# Mutations at the interface between a nanobody and a bacterial nucleotidyltransferase domain

## The starting interface

The target was a nucleotidyltransferase domain-containing protein from a Bacteroidota bacterium; the sequence used may be one domain of it. The binder was a 116-residue nanobody. Structures were modelled, and whether a mutation raised, lowered or preserved binding was likewise computed, not measured.

Target sequence: MISKNQIDRIKQILVKIEKPQMIYLFGSYAYGKPNESSDIDILVINDYNLPRRKRGLQARKELAKLRLPIDIIFYTPDEVNKYNDASLAFITSITQKGRKLYEQPTVE

Starting design: QVQLVESGGGLVQPGGRLRLSCAASGFTFSDYIMQWYRQSPGTERELVAAISTSGSETDYGDSVKGRFTISRDNAKTTVYLEMNSLKPEDTATYYCSAWQINSTYWGRGTQVTVSS

In the modelled complex, all three CDRs of the nanobody met the target. In CDR1, I33 packed against target residues N84, L88 and I91. CDR2 lay along the target's 84–88 stretch: T53 and S54 hydrogen-bonded to D85, T53 also paired backbone to backbone with N84, and E57 bonded through its side chain to the backbone of L88. In CDR3, W99 rested on N84, I91 and T95, while I101 sat among M22, Y24, I45, P77, V80, N81 and T95, with its own backbone bonded to N81. Framework residue Y37 hydrogen-bonded to the target's Q96.

Each design below was built from the best one so far, called the incumbent.

## CDR2 and CDR1 against the 84–92 stretch

The first design combined two CDR2 mutations, T53->I and E57->S. It was predicted to weaken binding, and the starting design remained the incumbent. T53 had contacted the target's N84 and D85, and E57 had both packed on L88 and bonded to its backbone. The variant could not be placed reliably, so its new contacts are unknown. Isoleucine's side chain cannot hydrogen-bond and serine is much shorter than glutamate, so polar contacts may have been lost, but the two effects cannot be separated.

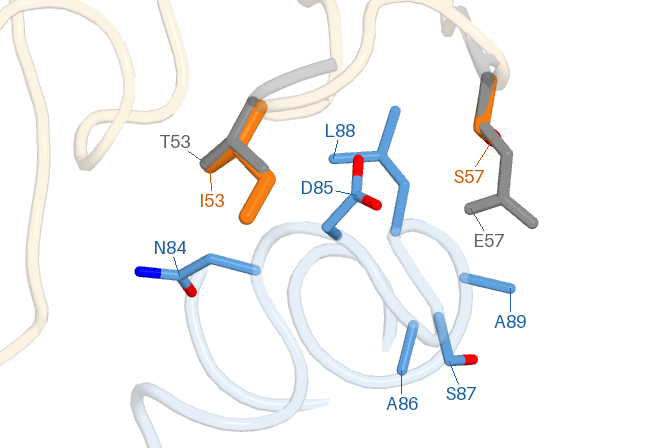
The mutations T53->I and E57->S near target residues N84, D85 and L88, with the old side chains gray, the new ones orange and the target's residues blue; the variant is laid onto the earlier design's pose. The close-ups each come from a single predicted structure, whose polar contacts are dashed; the discussion ignores those that don't recur across predictions.

The next design carried one CDR1 mutation, I33->M. It was predicted to strengthen binding and became the incumbent. M33 kept the contact with the target's L88, gave up N84 and I91, and reached T92. Nearby, binder residue D59 gained a hydrogen bond to T92 and W99 gained packing on V80, while N102 lost its packing on P77. Methionine's longer, unbranched side chain probably suited this nonpolar spot better than isoleucine's.

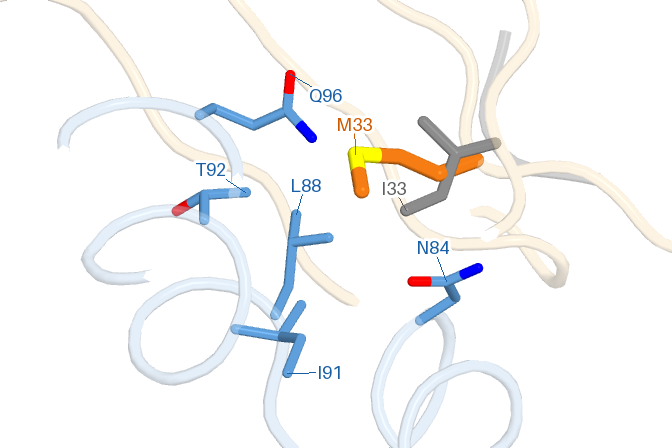
The mutation I33->M near target residues N84, L88, I91, T92 and Q96.

## CDR2 and the far end of CDR3

Two mutations were then paired: E57->D in CDR2 and N102->F in CDR3. Together they were predicted to strengthen binding, and both were carried forward. D57 preserved the contacts of E57, packing on the target's L88 and bonding to its backbone. At position 102, asparagine had only grazed Q21, M22 and P77, whereas phenylalanine packed firmly on all three. Binder residues S52, T53 and S54 lost contacts with D85, yet the pair still came out ahead. The larger side chain at 102 may have helped by covering more of the target, though the pairing leaves the credit unassigned.

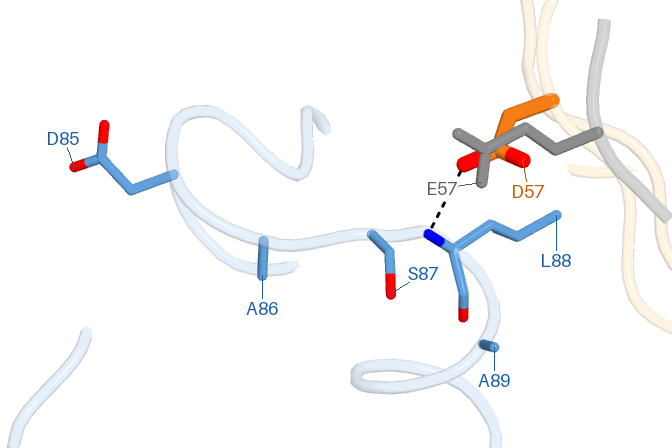
The mutation E57->D near target residues D85, S87, L88 and A89.

## The inner side of CDR1 and CDR2

Another design joined Q35->E in CDR1 to I51->V in CDR2. This pair was predicted to weaken binding and was set aside. Q35 had hydrogen-bonded to the target's Q96; E35 only packed against it. Position 51 touched L88 lightly before and after. Elsewhere, M33 gained contact with Q96 and I101 lost V80. The missing hydrogen bond is a plausible reason, but the mutations were not tested apart.

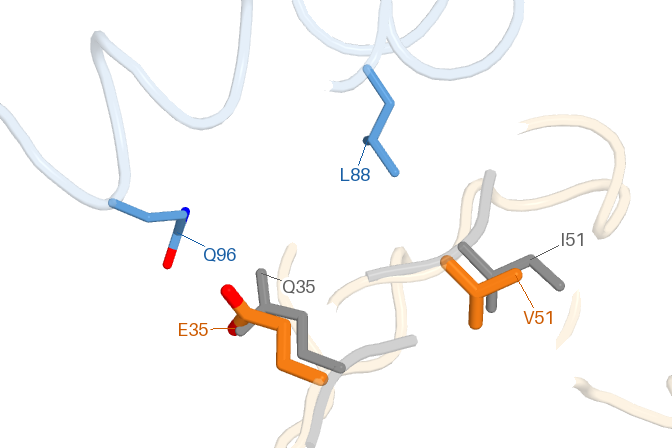
The mutations Q35->E and I51->V near target residues L88 and Q96.

Position 33 was revisited with M33->F alone. The change was predicted to weaken binding by a large margin, so M33 stayed. In the incumbent, M33 packed on the target's Y83, L88 and T92. F33 held Y83 and L88 but exchanged T92 for N81, and the hydrogen bond between binder Q35 and target Q96 disappeared. The bulkier, more rigid aromatic ring was probably harder to accommodate here than methionine.

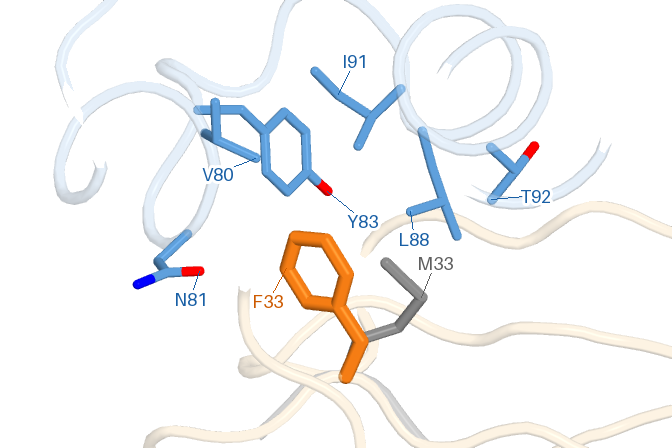
The mutation M33->F near target residues N81, Y83, L88 and T92.

## The edges of CDR2 and CDR3

Three polar or charged replacements came together next: S54->E in CDR2, with Q100->K and T104->R in CDR3. The set was predicted to strengthen binding, and all three entered the incumbent. R104 hydrogen-bonded to the target's Q96, where T104 had made no steady contact. K100 kept only a light touch on N81, on which Q100 had packed, and position 54 had no steady contact either way. I101 also lost V80. The new bond from the longer, polar arginine is the likeliest contribution, although no design isolated it.

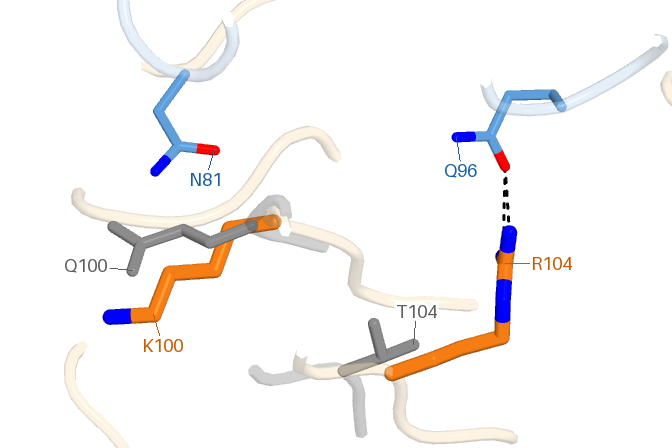
The mutations Q100->K and T104->R near target residues N81 and Q96.

In CDR2, S52->T was tried by itself. It was predicted to weaken binding, leaving S52 in place. Serine had packed on the target's Y83; threonine did so too and added L88, and binder residue D59 also gained packing on L88. The contacts therefore do not explain the result.

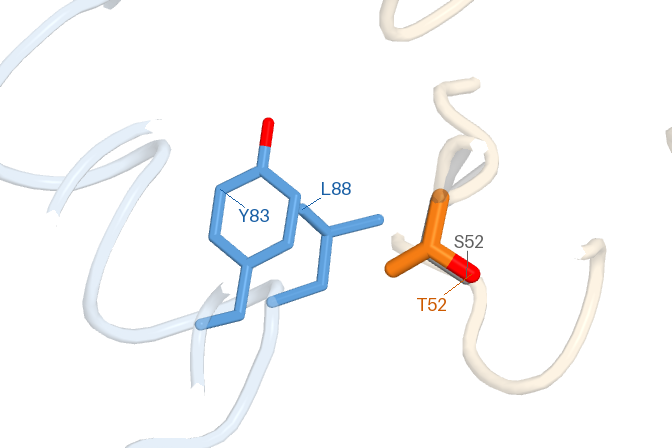
The mutation S52->T near target residues Y83 and L88.

At the far end of CDR3, F102->R replaced an aromatic ring with a positive charge. Predicted binding was essentially unchanged, and the incumbent kept F102. Phenylalanine had packed on the target's Q21, M22 and P77. Arginine retained M22, added packing on Q104 and a hydrogen bond to its backbone, and formed a salt bridge with E103. The attraction between opposite charges may have compensated for the lost nonpolar packing.

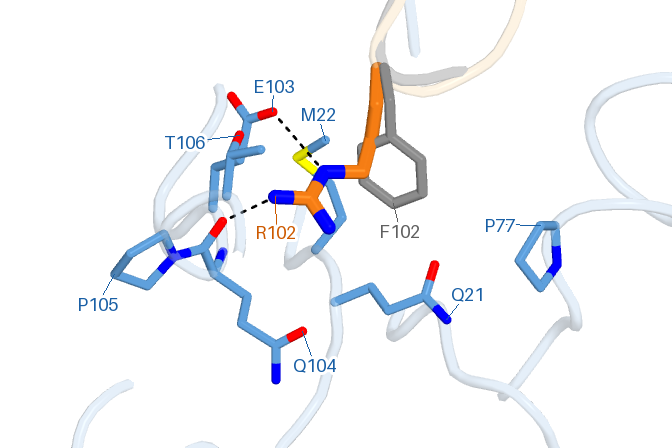
The mutation F102->R near target residues Q21, M22, P77, E103 and Q104.

## Across all three CDRs

A broader design placed aromatic residues in each CDR: M33->Y, S52->F and F102->Y. It was predicted to weaken binding greatly and was not carried forward. The incumbent's M33 packed on the target's Y83, L88 and T92, S52 on Y83, and F102 on Q21, M22 and P77. No trustworthy placement emerged for the variant, so the fate of these contacts is unclear. Extra bulk at 33 and 52 may have been difficult to fit, but no single mutation can be blamed.

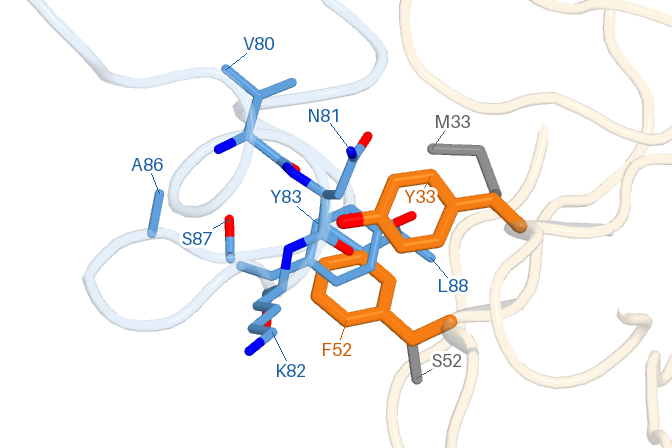
The mutations M33->Y and S52->F near target residues N81, Y83 and L88, with the variant laid onto the earlier design's pose.

D59->R in CDR2 was then combined with K100->Y and I101->N in CDR3. Predicted binding fell sharply, and the incumbent was retained. D59 had packed on the target's A89 and hydrogen-bonded to T92. K100 had only brushed N81. I101 had packed on Y24, I45, P77 and N81, with its backbone bonded to N81. The modelled position of the variant was too uncertain to show what replaced these contacts. Polar asparagine is a poor substitute for isoleucine's nonpolar packing, which may account for part of the loss.

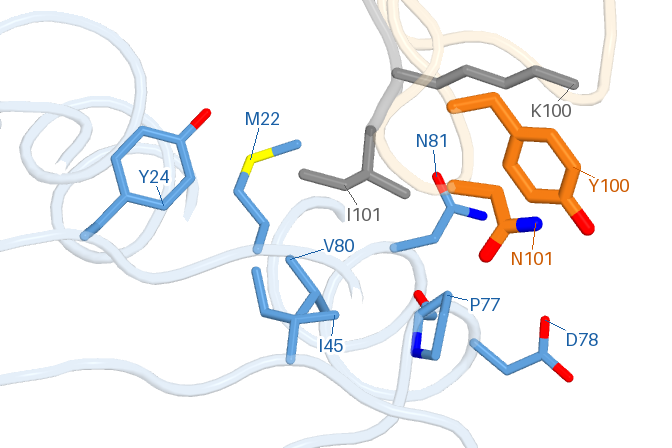
The mutations K100->Y and I101->N near target residues Y24, I45, P77 and N81.

## The hydrophobic side of CDR3

A subtler mutation, I101->V, tested the same position alone. It was predicted to weaken binding, so I101 remained. The backbone hydrogen bond to the target's N81 survived, as did packing on P77 and N81. V101 picked up V80 but lost Y24 and I45, and binder residue F102 let go of P77. Valine is slightly smaller than isoleucine, and probably filled this nonpolar site less completely.

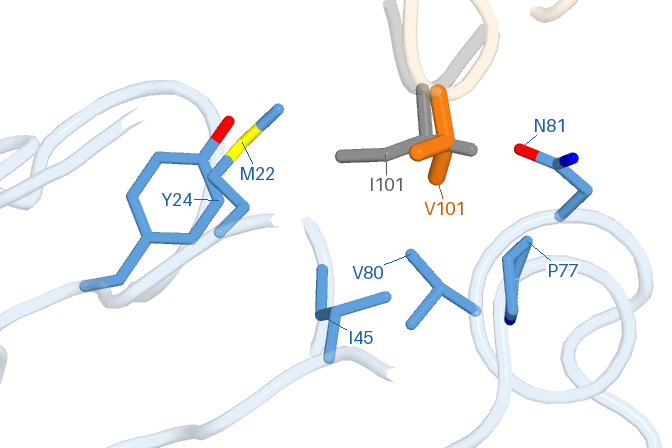
The mutation I101->V near target residues Y24, I45, P77, V80 and N81.

The following design paired D31->P in CDR1 with W99->R in CDR3. It was predicted to weaken binding severely and was dropped. D31 had no steady contact with the target, whereas W99 packed on V80, T95 and Q96. The variant's pose was not dependable enough to read new contacts. Losing tryptophan's broad aromatic surface is a reasonable suspicion, though this pair alone could not confirm it.

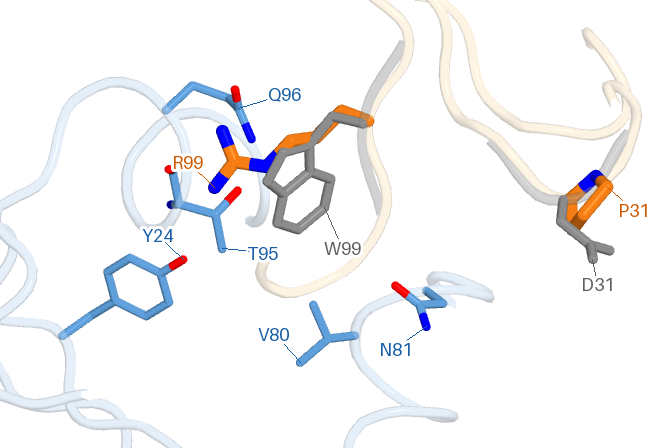
The mutations D31->P and W99->R near target residues V80, T95 and Q96, with the variant laid onto the earlier design's pose.

## The floor of CDR1 and CDR2

Tyrosine returned at position 33 in a design joining M33->Y to A50->S in CDR2. Binding was predicted to be much weaker, and neither mutation was kept. M33 had packed on the target's Y83, L88 and T92, while A50 had only skimmed L88 and T92. The new arrangement could not be modelled with confidence. Tyrosine's bulk and added polarity may suit this nonpolar spot poorly, but A50->S could also have contributed.

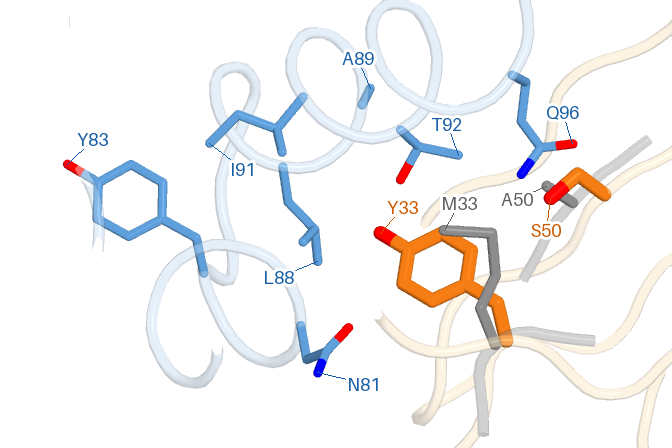
The mutations M33->Y and A50->S near target residues Y83, L88 and T92.

Two CDR2 mutations followed, A50->G and D59->W. This design, too, was predicted to weaken binding by a wide margin, and the incumbent stood. A50 had made light contact with the target's L88 and T92; D59 had packed on A89 and bonded to T92. The variant's contacts could not be determined reliably. Replacing a small, charged residue with large tryptophan probably disturbed the site, but the separate contributions remain unknown.

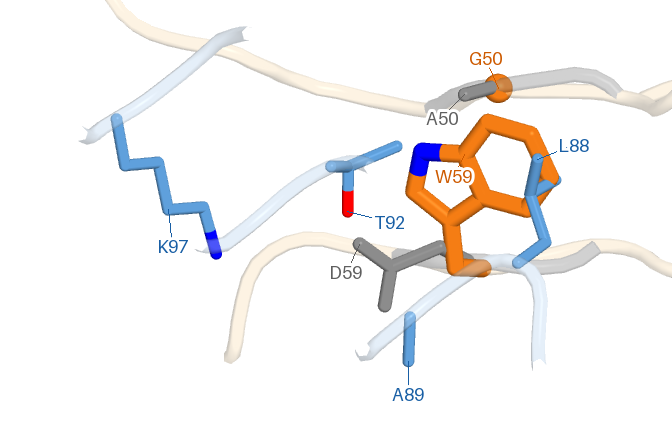
The mutations A50->G and D59->W near target residues L88, A89 and T92, with the variant laid onto the earlier design's pose.

## Tryptophan 99 and the neighbouring contacts

W99->R was next examined without a partner. The single mutation was predicted to weaken binding drastically, so W99 was retained. This showed that the change at 99 was enough to cause a large predicted loss without D31->P. W99 had packed on the target's V80, T95 and Q96; the contacts of R99 could not be established. Arginine lacks tryptophan's aromatic surface and brings a charge, a likely disadvantage here.

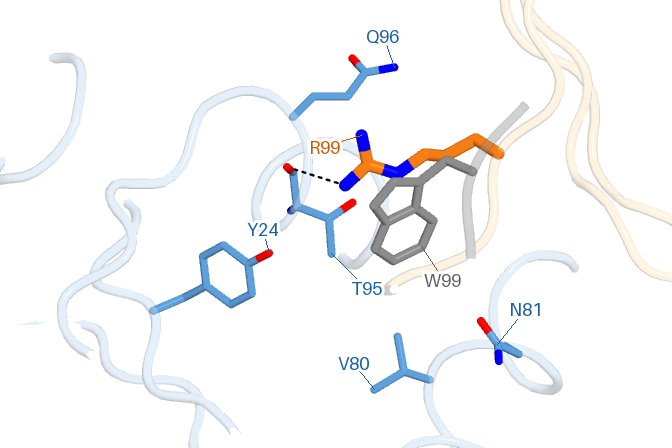
The mutation W99->R near target residues V80, T95 and Q96.

The next pair was S52->L in CDR2 and R104->Y in CDR3. It was predicted to weaken binding strongly and was rejected. S52 had packed on the target's Y83, and R104 had hydrogen-bonded to Q96. With no secure pose for the variant, it is unclear whether either contact persisted. Leucine's greater bulk or the loss of arginine's charge may have mattered; the pair does not distinguish them.

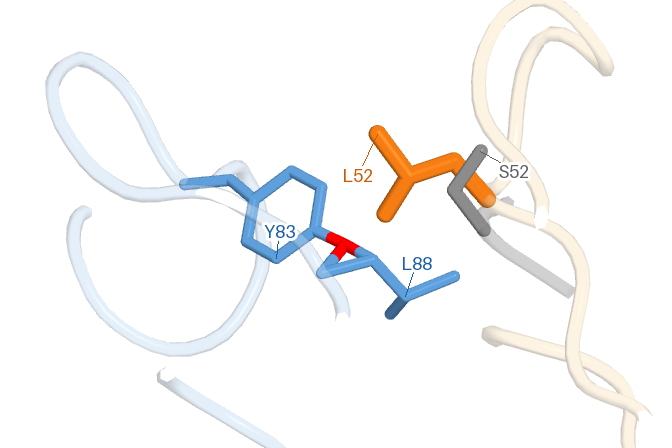
The mutation S52->L near target residues Y83 and L88.

## Aspartate 59 and the CDR2 contacts

D59->E kept the negative charge but lengthened the side chain. Even so, it was predicted to weaken binding by a large amount, and D59 stayed. Aspartate had packed on the target's A89 and hydrogen-bonded to T92. Glutamate packed on A89 and L88 but lost the bond to T92. The shorter acid therefore seems better matched to this site.

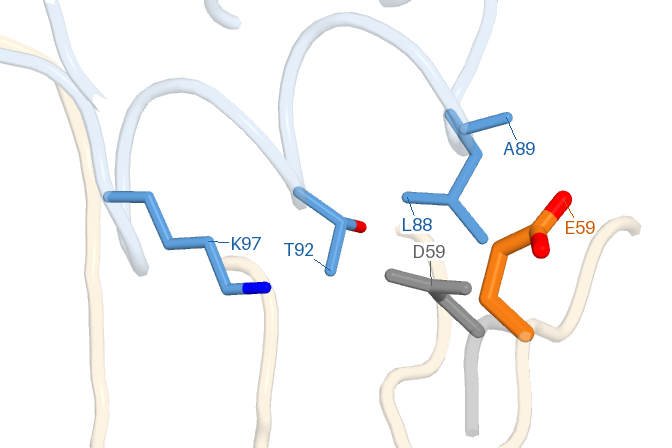
The mutation D59->E near target residues L88, A89 and T92.

Another design brought back three starting residues through M33->I, D57->E and R104->T. The combination was predicted to weaken binding markedly, and the incumbent was unchanged. I33 kept the target's Y83 and L88 but lost T92. E57 reproduced both of D57's contacts with L88, while T104 lost the hydrogen bond to Q96. Hydrogen bonds from binder residues Q35 to Q96 and D59 to T92 also vanished, as did W99's packing on Q96; K100 gained packing on N81. The loss of several polar contacts probably contributed, but it cannot be assigned to one mutation.

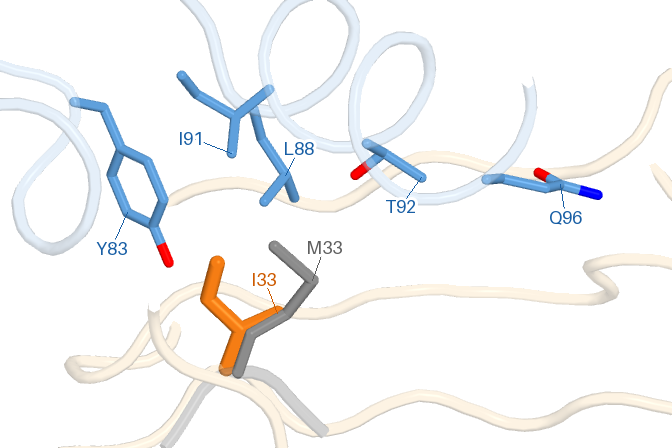
The mutation M33->I near target residues Y83, L88, T92 and Q96.

## The complete interface

The last incumbent was the best design overall. It carried I33->M, S54->E, E57->D, Q100->K, N102->F and T104->R, and was predicted to bind far more strongly than the starting design. Its modelled interface was confident.

Final design: QVQLVESGGGLVQPGGRLRLSCAASGFTFSDYMMQWYRQSPGTERELVAAISTEGSDTDYGDSVKGRFTISRDNAKTTVYLEMNSLKPEDTATYYCSAWKIFSRYWGRGTQVTVSS

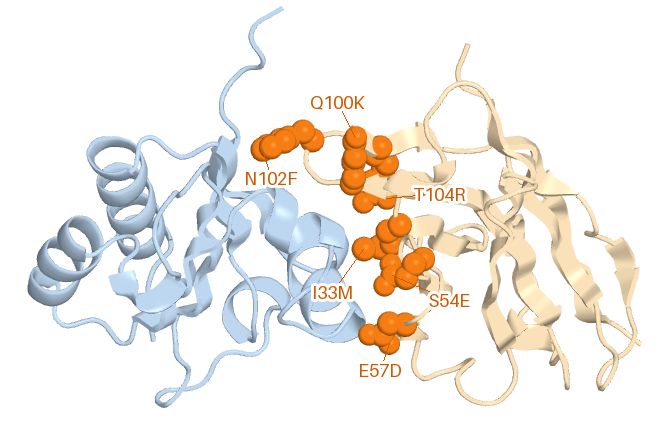
The whole final complex, with the target pale blue, the binder pale orange and the side chains that differ from the start shown as orange spheres.

## What this target wants from a binder

The predictions favored a nonpolar center bordered by specific polar contacts. At binder position 33, methionine was preferred for reaching the target's Y83, L88 and T92. Isoleucine was weaker in the direct comparison, phenylalanine was much weaker, and tyrosine appeared only in unsuccessful combinations.

In CDR3, W99 called for a broad aromatic side chain over V80, T95 and Q96; arginine was strongly disfavored. I101 called for a nonpolar side chain that fills the site beside Y24, I45 and P77. Valine fell short, and asparagine failed in a combination. Position 102 was more tolerant: phenylalanine and arginine performed about equally through different contacts, while tyrosine was tested only alongside other changes.

The polar positions appeared equally selective. D59 favored a short acidic side chain bonded to T92, since even glutamate brought a large predicted loss. At position 57, an acidic side chain bonded to the backbone of L88 seemed useful, but aspartate and glutamate were never compared alone. Q35 and R104 both bonded to Q96, and designs that replaced either fared worse, although always with other mutations present. Framework residue Y37 shared that target residue and was never varied.

S52 seemed best left small: threonine alone weakened predicted binding, and larger nonpolar residues appeared only in losing combinations. The evidence for E54 and K100 was thin, because they arrived together with R104 and made little or no steady contact. Overall, the predictions advised against adding bulk at 33 or 52, placing a charge at 99, trimming I101, or altering D59.